A nanobody against Binding partner of ACD11 1

The surface this nanobody covers is built around a helix that presents both aromatic and acidic side chains, with a strand and a loop alongside. It belongs to Binding partner of ACD11 1, a protein of flowering plants. All structures and binding effects here are computed, and none is measured.

Target sequence: MSVTTVKVSNVSLSAPEQHVEGYFSFSGEIEYVEMRSGDESSKIAYVTFKDSQGADNALLLSDAKIDGQSVVIAAATDYQLPPAASDPQESAGGSRSALQKVFSKRLQRKQEILA

Starting nanobody: QVQLVESGGGLVQPGGSLRLSCAASGSIVSDANMGWYRQAPGKQRELVAHITSAGSTGYADSVKGRFTISRDNAKNTVYLQMNSLKPEDTAVYYCNEKRWLYGYSTSRGGKYYDSWGQGTQVTVSS

The predicted pose of the binder on its target:
């Protein structure tokens, strides 16, 4: 039906998760990024968007390169979010939950001002 | 406070060219992820092009080979060069800046910080 996750193959071994997230943040609001091993010279990223429009937008990108290396973007139809990813801020540990609330409120306020 | 000011829009004939500018203040464009979106009447806003802080670029299929995103760090400005314009490119074009909080990503509990310009109209018509 609707796909919310894209599989990004051939990611440079040197590319941190933050570069992948920054690259795909323009396609839609990101829920989660999971980095996995690819072959011996690359990584795979699963980028999960809050809705299918983000994934659809990511699939429309042409000749994507991250950190100078071409990547392949495909729909990830069988991907399941890890349990920690579906509960915001649990993966970062408890000590950061108060900071997350402050940051989230500031981000929402800025978006409301823009709108 | 980050402010983004777009300019360079206007009326142009099909096949023509325009260069959009996005001048930023309150941030350094070379340290941010910058993008151009467009919204035509009755349609959802769509990504056109983006350039990450690391210099990686991405383009929508519909503009590949015709549009180029770039930046000029000395002027703290991001550009969208639009060539071979078509009536389908008619839209309001918005500059966007995305910044992550220090040391965090969305997956680790962080949120990105969005700043938007007011938009500049591009009309491609004979």
């Amino acid at each position: 039906m609707s796909v919310t996750t894209v599989k990004v193959s051939n990611v440079s071994l040197s590319a941190p998760e933050q570069h992948v997230e920054g690259y795909f943040s323009f396609s839609g609001e990101i829920e989660y990024v999971e980095m996995r091993s690819g072959d011996e010279s690359s990584k795979i990223a699963y980028v999960t968007f809050k809705d299918s429009q983000g994934a659809d937008n990511a699939l429309l990108l042409s000749d994507a390169k991250i950190d100078g290396q071409s990547v392949v973007i495909a729909a990830a139809t069988d991907y399941q979010l890890p349990p920690a990813a579906s509960d915001p801020q649990e993966s970062a540990g408890g000590s950061r939950s108060a900071l997350q609330k402050v940051f989230s409120k500031r981000l929402q306020r800025k978006q409301e001002i823009l709108a | 406070q980050v402010q983004l000011v777009e300019s360079g829009g206007g009326l142009v004939q099909p096949g023509g060219s325009l260069r959009l500018s996005c001048a930023a203040s309150g941030s350094i464009v070379s340290d941010a992820n910058m993008g151009w979106y467009r919204q035509a009447p009755g349609k959802q806003r769509e990504l056109v092009a983006h350039i990450t802080s690391a210099g990686s670029t991405g383009y929508a299929d519909s503009v590949k080979g015709r549009f180029t995103i770039s930046r000029d760090n000395a002027k703290n400005t991001v550009y969208l060069q639009m060539n071979s314009l078509k009536p389908e490119d008619t839209a309001v074009y918005y500059c966007n800046e995305k910044r992550w909080l220090y040391g965090y990503s969305t997956s680790r509990g962080g949120k990105y910080y969005d700043s938007w310009g007011q938009g500049t109209q591009v009309t491609v018509s004979s």

Numbering is sequential along each chain and follows no antibody scheme. At the start, the binder's CDR1, CDR2 and nearby framework gather around target Tyr23 and Phe26, while CDR3 reaches toward Glu17 and Glu21. Each step mutates the running best, initially this starting design. Mutated residues are always the binder's, and the partners they touch are the target's.

The first step is Tyr112Phe in CDR3, where the tyrosine only grazes target Glu29. The modeled complex suggests that binding is about unchanged, and the starting design stays. The pose shifts and Phe112 has no steady partner, so the hydroxyl seems to contribute little in this design.

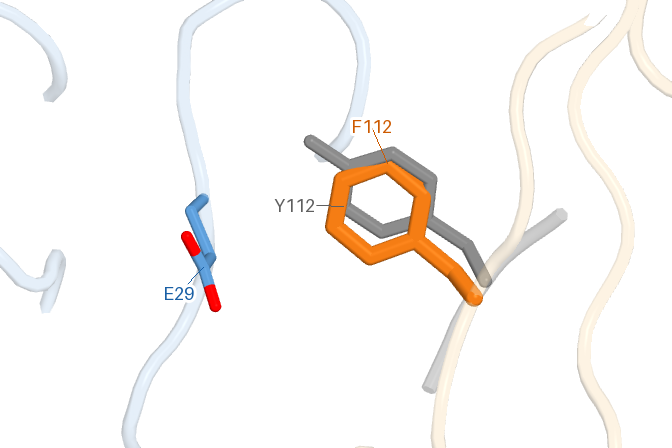
Tyr112Phe near target Glu29, with the old side chain gray, the new one orange and target residues blue. The close-ups each come from a single predicted structure, whose polar contacts are dashed; the text counts only contacts that most of the models share.

Step two is His50Tyr + Tyr104Arg. His50, in CDR2, hydrogen-bonds to the backbone of target Tyr23 and lies against Tyr23 and Phe26; Tyr104 brushes Gln18. This variant is predicted to bind worse and is dropped. No reliable pose emerges. A tyrosine may crowd the space beside the target's rings, but either mutation could be responsible.

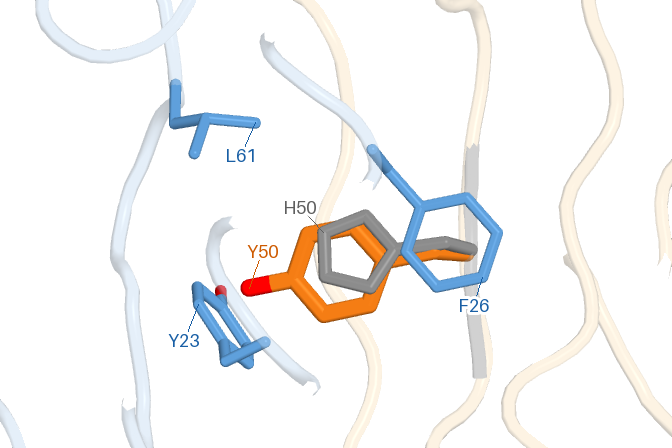
His50Tyr laid onto the earlier pose, with target Tyr23, Phe26 and Leu61.

Next comes Trp100Arg in CDR3, replacing a ring that rests on target Glu21, Gly22 and Ser25. The predicted verdict is a large improvement, and this becomes the running best. Arg100 forms a salt bridge with Glu21 and lies against Gln18. As the pose shifts, binder Ser105 and Thr106 lose their hydrogen bonds to Glu17 and Glu21, but the Gly110 backbone and Tyr112 now bond to Glu21, and Arg108 meets target Pro88. A positive charge likely suits this acidic spot better than an indole, and the rearranged contacts may add to the gain.

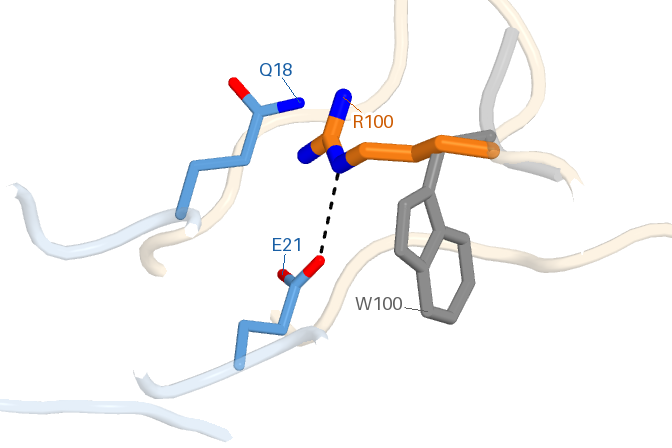
Trp100Arg with target Gln18 and Glu21, the old binder laid onto the new pose.

Step four, Asn96Tyr, changes a residue at the base of CDR3 that just reaches target Phe26. It makes predicted binding much weaker and is discarded. The complex has no dependable pose. Phe26 is already ringed by binder side chains, so there may be no room for another large one.

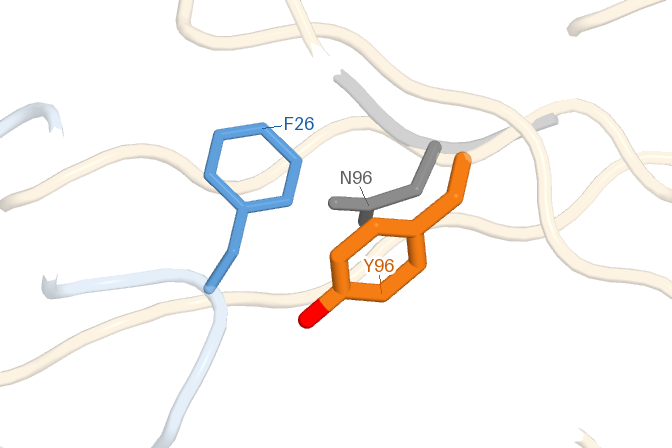
Asn96Tyr with target Phe26.

In Tyr112Asn + Asp114Tyr, the original Tyr112 now hydrogen-bonds to target Glu21 and leans on Glu21 and Ser25, while Asp114 has no steady partner. The pair greatly weakens modeled binding, so Trp100Arg remains the running best. No pose is trustworthy. Losing the tyrosine's reach and ring is a plausible cause, though the two mutations cannot be separated. Notice that position 112 has a different job than in the first step.

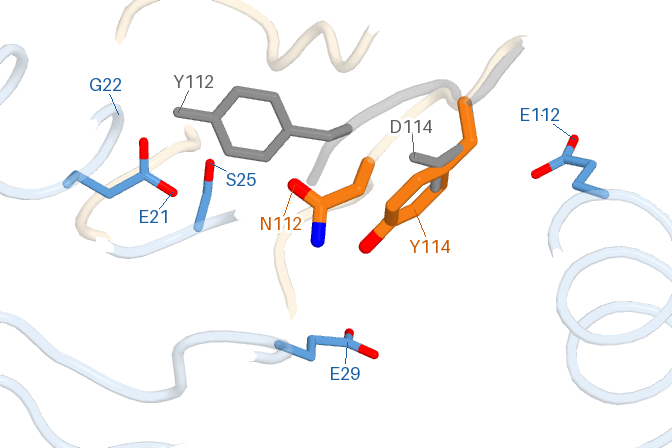
Tyr112Asn + Asp114Tyr with target Glu21, Gly22, Ser25, Glu29 and Glu112.

Step six is Gly103Ala, at a CDR3 position with no lasting target contact. The target is expected to associate about as readily with this variant, and the glycine stays. Ala103 also finds no partner. The pose shifts and binder Arg108 leaves Pro88, suggesting that this contact is dispensable.

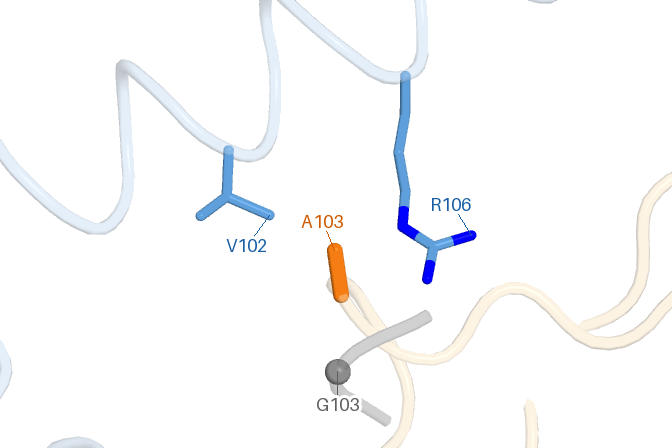
Gly103Ala with target Val102 and Arg106, the old binder laid onto the new pose.

Gly58Val + Gly109Lys replaces two glycines. Gly58, in CDR2, sits lightly against target Tyr23 and Leu61, and Gly109, in CDR3, makes a backbone-to-backbone hydrogen bond with Glu31. The model suggests far looser binding, and neither mutation is kept. No convincing pose remains. Glycine lets a backbone approach closely and bend unusually, and either site might need that freedom.

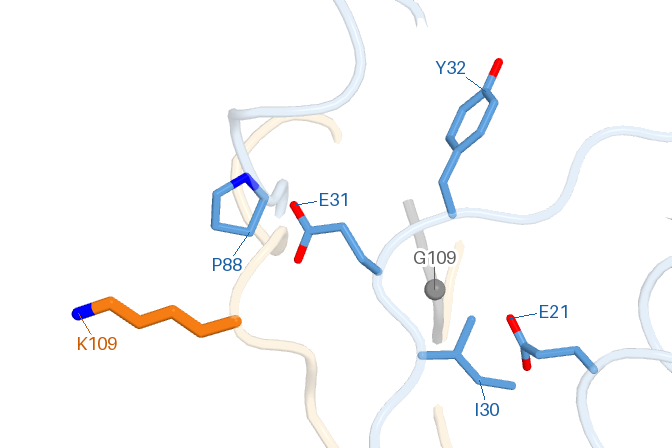
Gly109Lys laid onto the earlier pose, with target Glu21, Ile30, Glu31, Tyr32 and Pro88.

Step eight is His50Phe. The histidine bonds to the backbone of target Tyr23 and touches Tyr23, Phe26 and Leu61. The variant is predicted to bind about equally, so His50 is retained. In a shifted pose, Phe50 still rests on both aromatics, without the hydrogen bond or the Leu61 contact, and binder Arg108 leaves Pro88. Ring packing may be the main job here. If position 50 caused the trouble in step two, tyrosine's extra hydroxyl is the suspect.

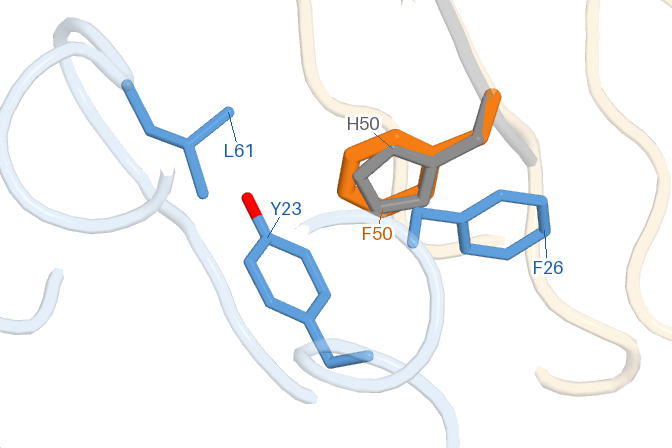
His50Phe with target Tyr23, Phe26 and Leu61, the old binder laid onto the new pose.

Asn96Glu + Arg108Met follows. Asn96 skims target Phe26, while Arg108 bonds to the backbone of Asp87 and lies on Pro88. The computed verdict is impairment, and the pair is set aside. Glu96 still barely reaches Phe26, and Met108 settles on Tyr32. The shifted pose brings binder Tyr104 against target Phe103 and pairs the Ser107 backbone with target Val33, but Gly110 loses its bond to Glu21. Both mutations make the binder more negative, which may suit this acidic surface poorly; neither can be blamed individually.

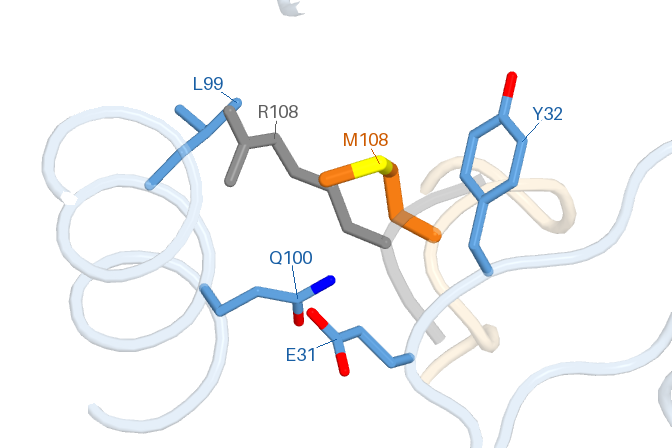
Arg108Met with target Glu31, Tyr32, Leu99 and Gln100, the old binder laid onto the new pose.

Step ten is Gly58Pro alone, at the glycine that brushes target Tyr23 and Leu61. It makes predicted binding far weaker and is rejected. No credible pose is found. Proline adds bulk, restricts the backbone and removes its amide hydrogen. Together with the valine variant, this suggests that the position needs to stay small and flexible.

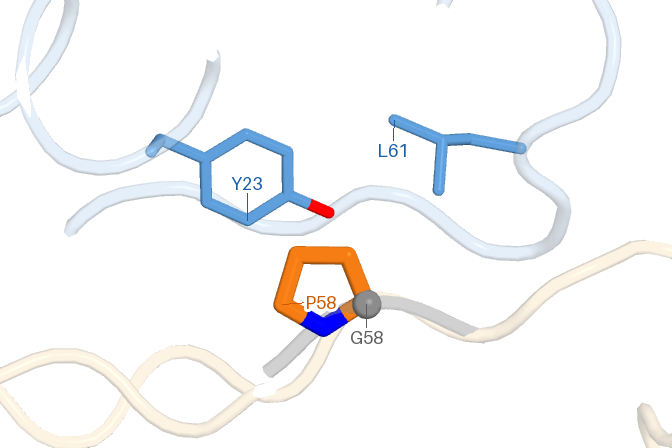
Gly58Pro laid onto the earlier pose, with target Tyr23 and Leu61.

Tyr113Asn alters a CDR3 residue with no steady hold on the target. It leaves modeled binding about as is, and the running best stands. Asn113 has no partner either. The pose shifts: binder Ser107 gains a backbone bond with target Val33, while Arg108 leaves Pro88 and Gly110 loses its bond to Glu21. These exchanges apparently balance out.

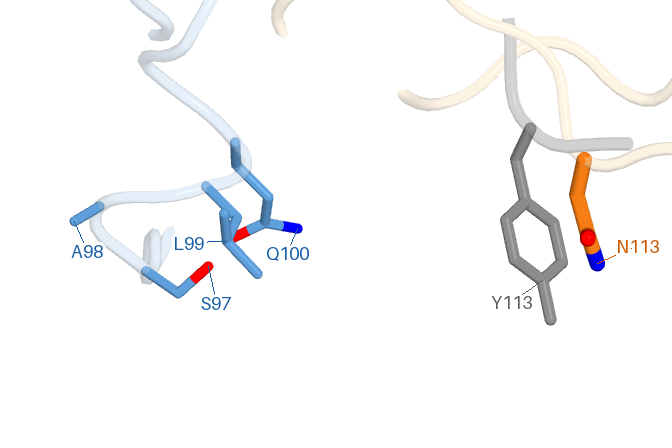
Tyr113Asn with target Ser97, Ala98, Leu99 and Gln100.

Step twelve, Lys111Glu, reverses the charge of a residue that only grazes target Glu29. The target is predicted to bind this variant about as readily, and it is not adopted. In the shifted pose Glu111 sits near the like-charged Glu29, and binder Arg100 no longer lies against Gln18. One might expect repulsion to hurt, but perhaps this peripheral site is screened by water.

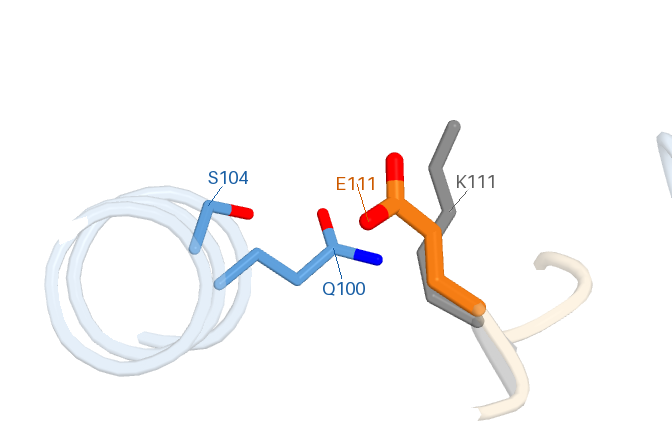
Lys111Glu with target Gln100 and Ser104, the old binder laid onto the new pose.

In Ser56Tyr + Tyr113Phe, the original CDR2 serine rests on target Tyr23 and bonds to the backbone of Asp67; Tyr113 has no regular contact. The calculation suggests much looser binding, and the pair is dropped. No reliable pose appears. Since position 113 tolerated asparagine, a bulky ring in the serine's snug site is the likelier cause, although it is not tested alone.

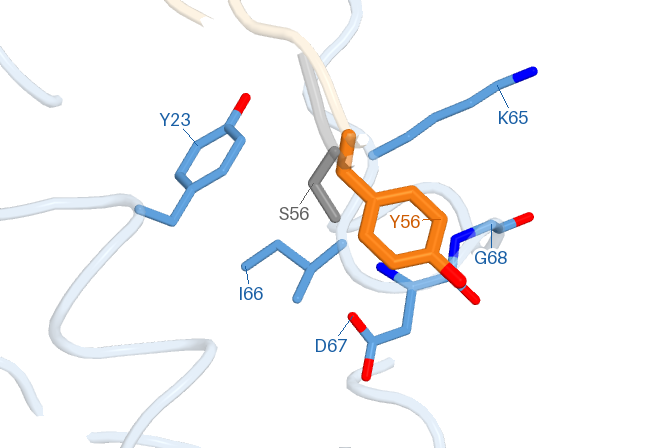
Ser56Tyr laid onto the earlier pose, with target Tyr23, Lys65, Ile66, Asp67 and Gly68.

Step fourteen is Thr57Ser, at a CDR2 residue whose backbone hydrogen-bonds to target Tyr23. The variant is computed to bind about equally, and threonine stays. Ser57 makes the same bond, as expected when a contact uses the main chain and the mutation only removes a side-chain methyl.

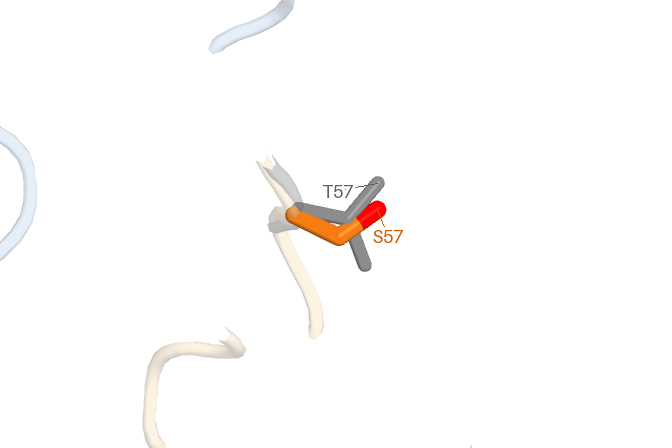
Thr57Ser, the old binder laid onto the new pose, with no target residue close enough to draw.

Next is Asn33Leu + Ala54Ser. Asn33, in CDR1, lies on target Phe26, and Ala54, in CDR2, is in faint contact with His19 and Asp67. The predicted verdict is improvement, and both mutations join Trp100Arg in the running best. The pose shifts, Leu33 covers Gly22 as well as Phe26, and Ser54 hydrogen-bonds to Asp67. A hydrophobic side chain plausibly suits the flat patch of glycine and phenylalanine, and a hydroxyl suits the carboxylate, but their shares of the gain are unknown.

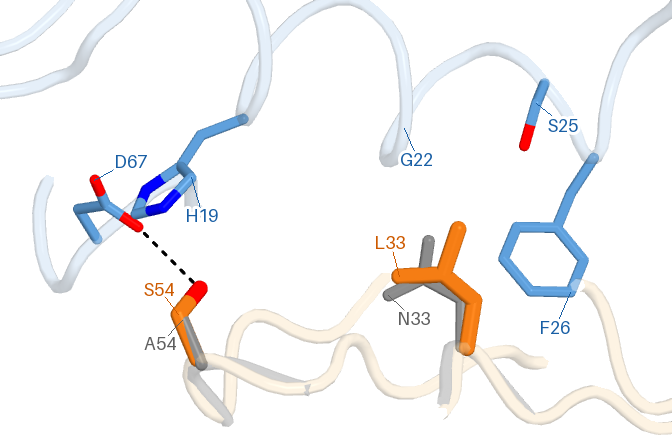
Asn33Leu + Ala54Ser with target His19, Gly22, Ser25, Phe26 and Asp67, the old binder laid onto the new pose.

Step sixteen, Gly110Leu, changes the CDR3 glycine whose backbone bonds to target Glu21. It makes computed binding weaker and is not kept. In a shifted pose, Leu110 presses on Glu21 without the hydrogen bond. That bond also vanished in step eleven at little cost, so a bulky, greasy group against the carboxylate may be the greater problem.

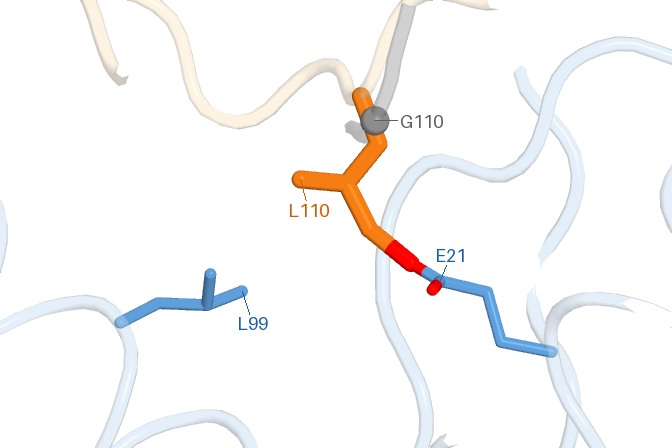
Gly110Leu with target Glu21 and Leu99, the old binder laid onto the new pose.

Gly55Asp changes a CDR2 residue with no steady target partner. It strengthens predicted binding and is carried into the running best. The pose shifts, yet Asp55 makes no lasting contact either, so the contacts do not explain the gain. An effect on the shape of the CDR2 turn is one possibility.

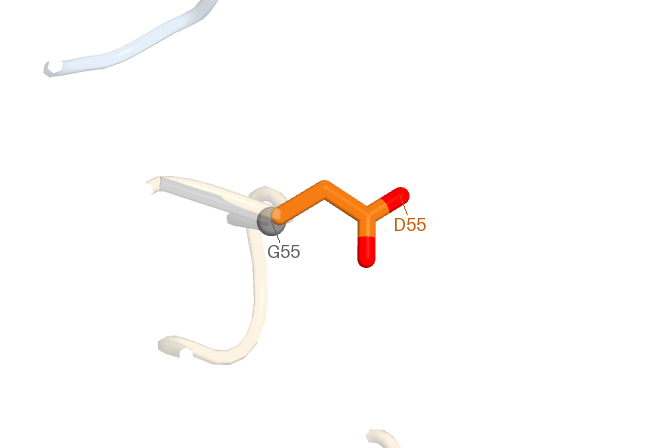
Gly55Asp, the old binder laid onto the new pose, with no target residue close enough to draw.

Step eighteen is Gly58Glu + Tyr113Arg. The Gly58 backbone now hydrogen-bonds to target Tyr23, and Tyr113 still has no steady contact. The target is expected to associate far less readily with this variant, which is discarded. There is no dependable pose. Arg113 may contribute, but every variant replacing Gly58 has fared badly, which points to a shortage of room there.

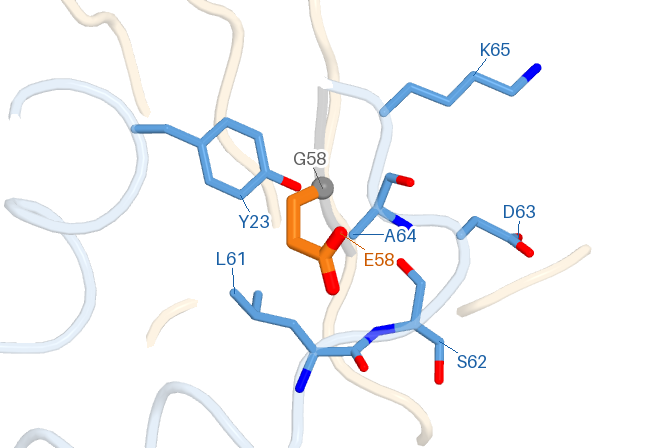
Gly58Glu laid onto the earlier pose, with target Tyr23, Leu61, Ser62, Asp63, Ala64 and Lys65.

The best design overall carries Asn33Leu + Ala54Ser + Gly55Asp + Trp100Arg. Its interface is modeled with confidence, and it is predicted to bind far better than the start.

Final nanobody: QVQLVESGGGLVQPGGSLRLSCAASGSIVSDALMGWYRQAPGKQRELVAHITSSDSTGYADSVKGRFTISRDNAKNTVYLQMNSLKPEDTAVYYCNEKRRLYGYSTSRGGKYYDSWGQGTQVTVSS

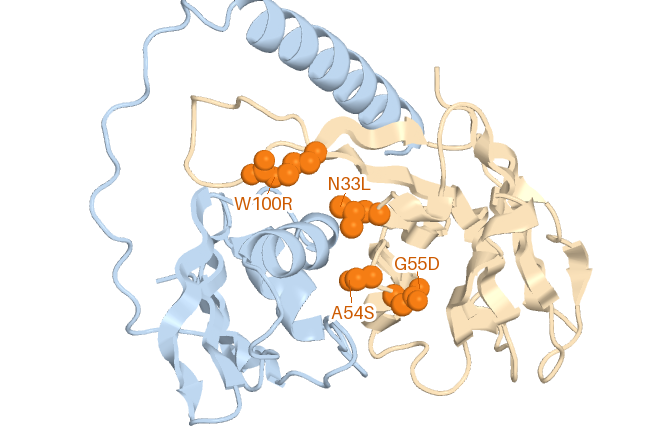
The whole final complex, with the target pale blue, the binder pale orange and the side chains that differ from the start as orange spheres.

The predictions favor a binder that encloses target Tyr23 and Phe26 with well-fitted, largely hydrophobic or aromatic side chains: Leu33, Tyr37, Leu47, and histidine or phenylalanine at 50. Target Glu21 is best served by a positive charge at binder position 100, supported by Tyr112 and the backbone of Gly110. Target Asp67 takes small hydroxyl groups from Ser54 and Ser56, and aspartate is favored at 55 for reasons that remain unclear. Backbone bonds from binder Thr57, Tyr59 and Asp61 hold the target loop from Leu60 to Lys65, while Gly109 pairs with target Glu31.

The predictions argue against replacing binder Gly58 or Gly110 and against a large ring at 96. Less certainly, because the evidence comes from paired mutations, they discourage bulk at 56 or 109, tyrosine at 50 and a short side chain at 112. Binder positions 103, 111 and 113 each accept the single mutation tried, but offer no predicted gain.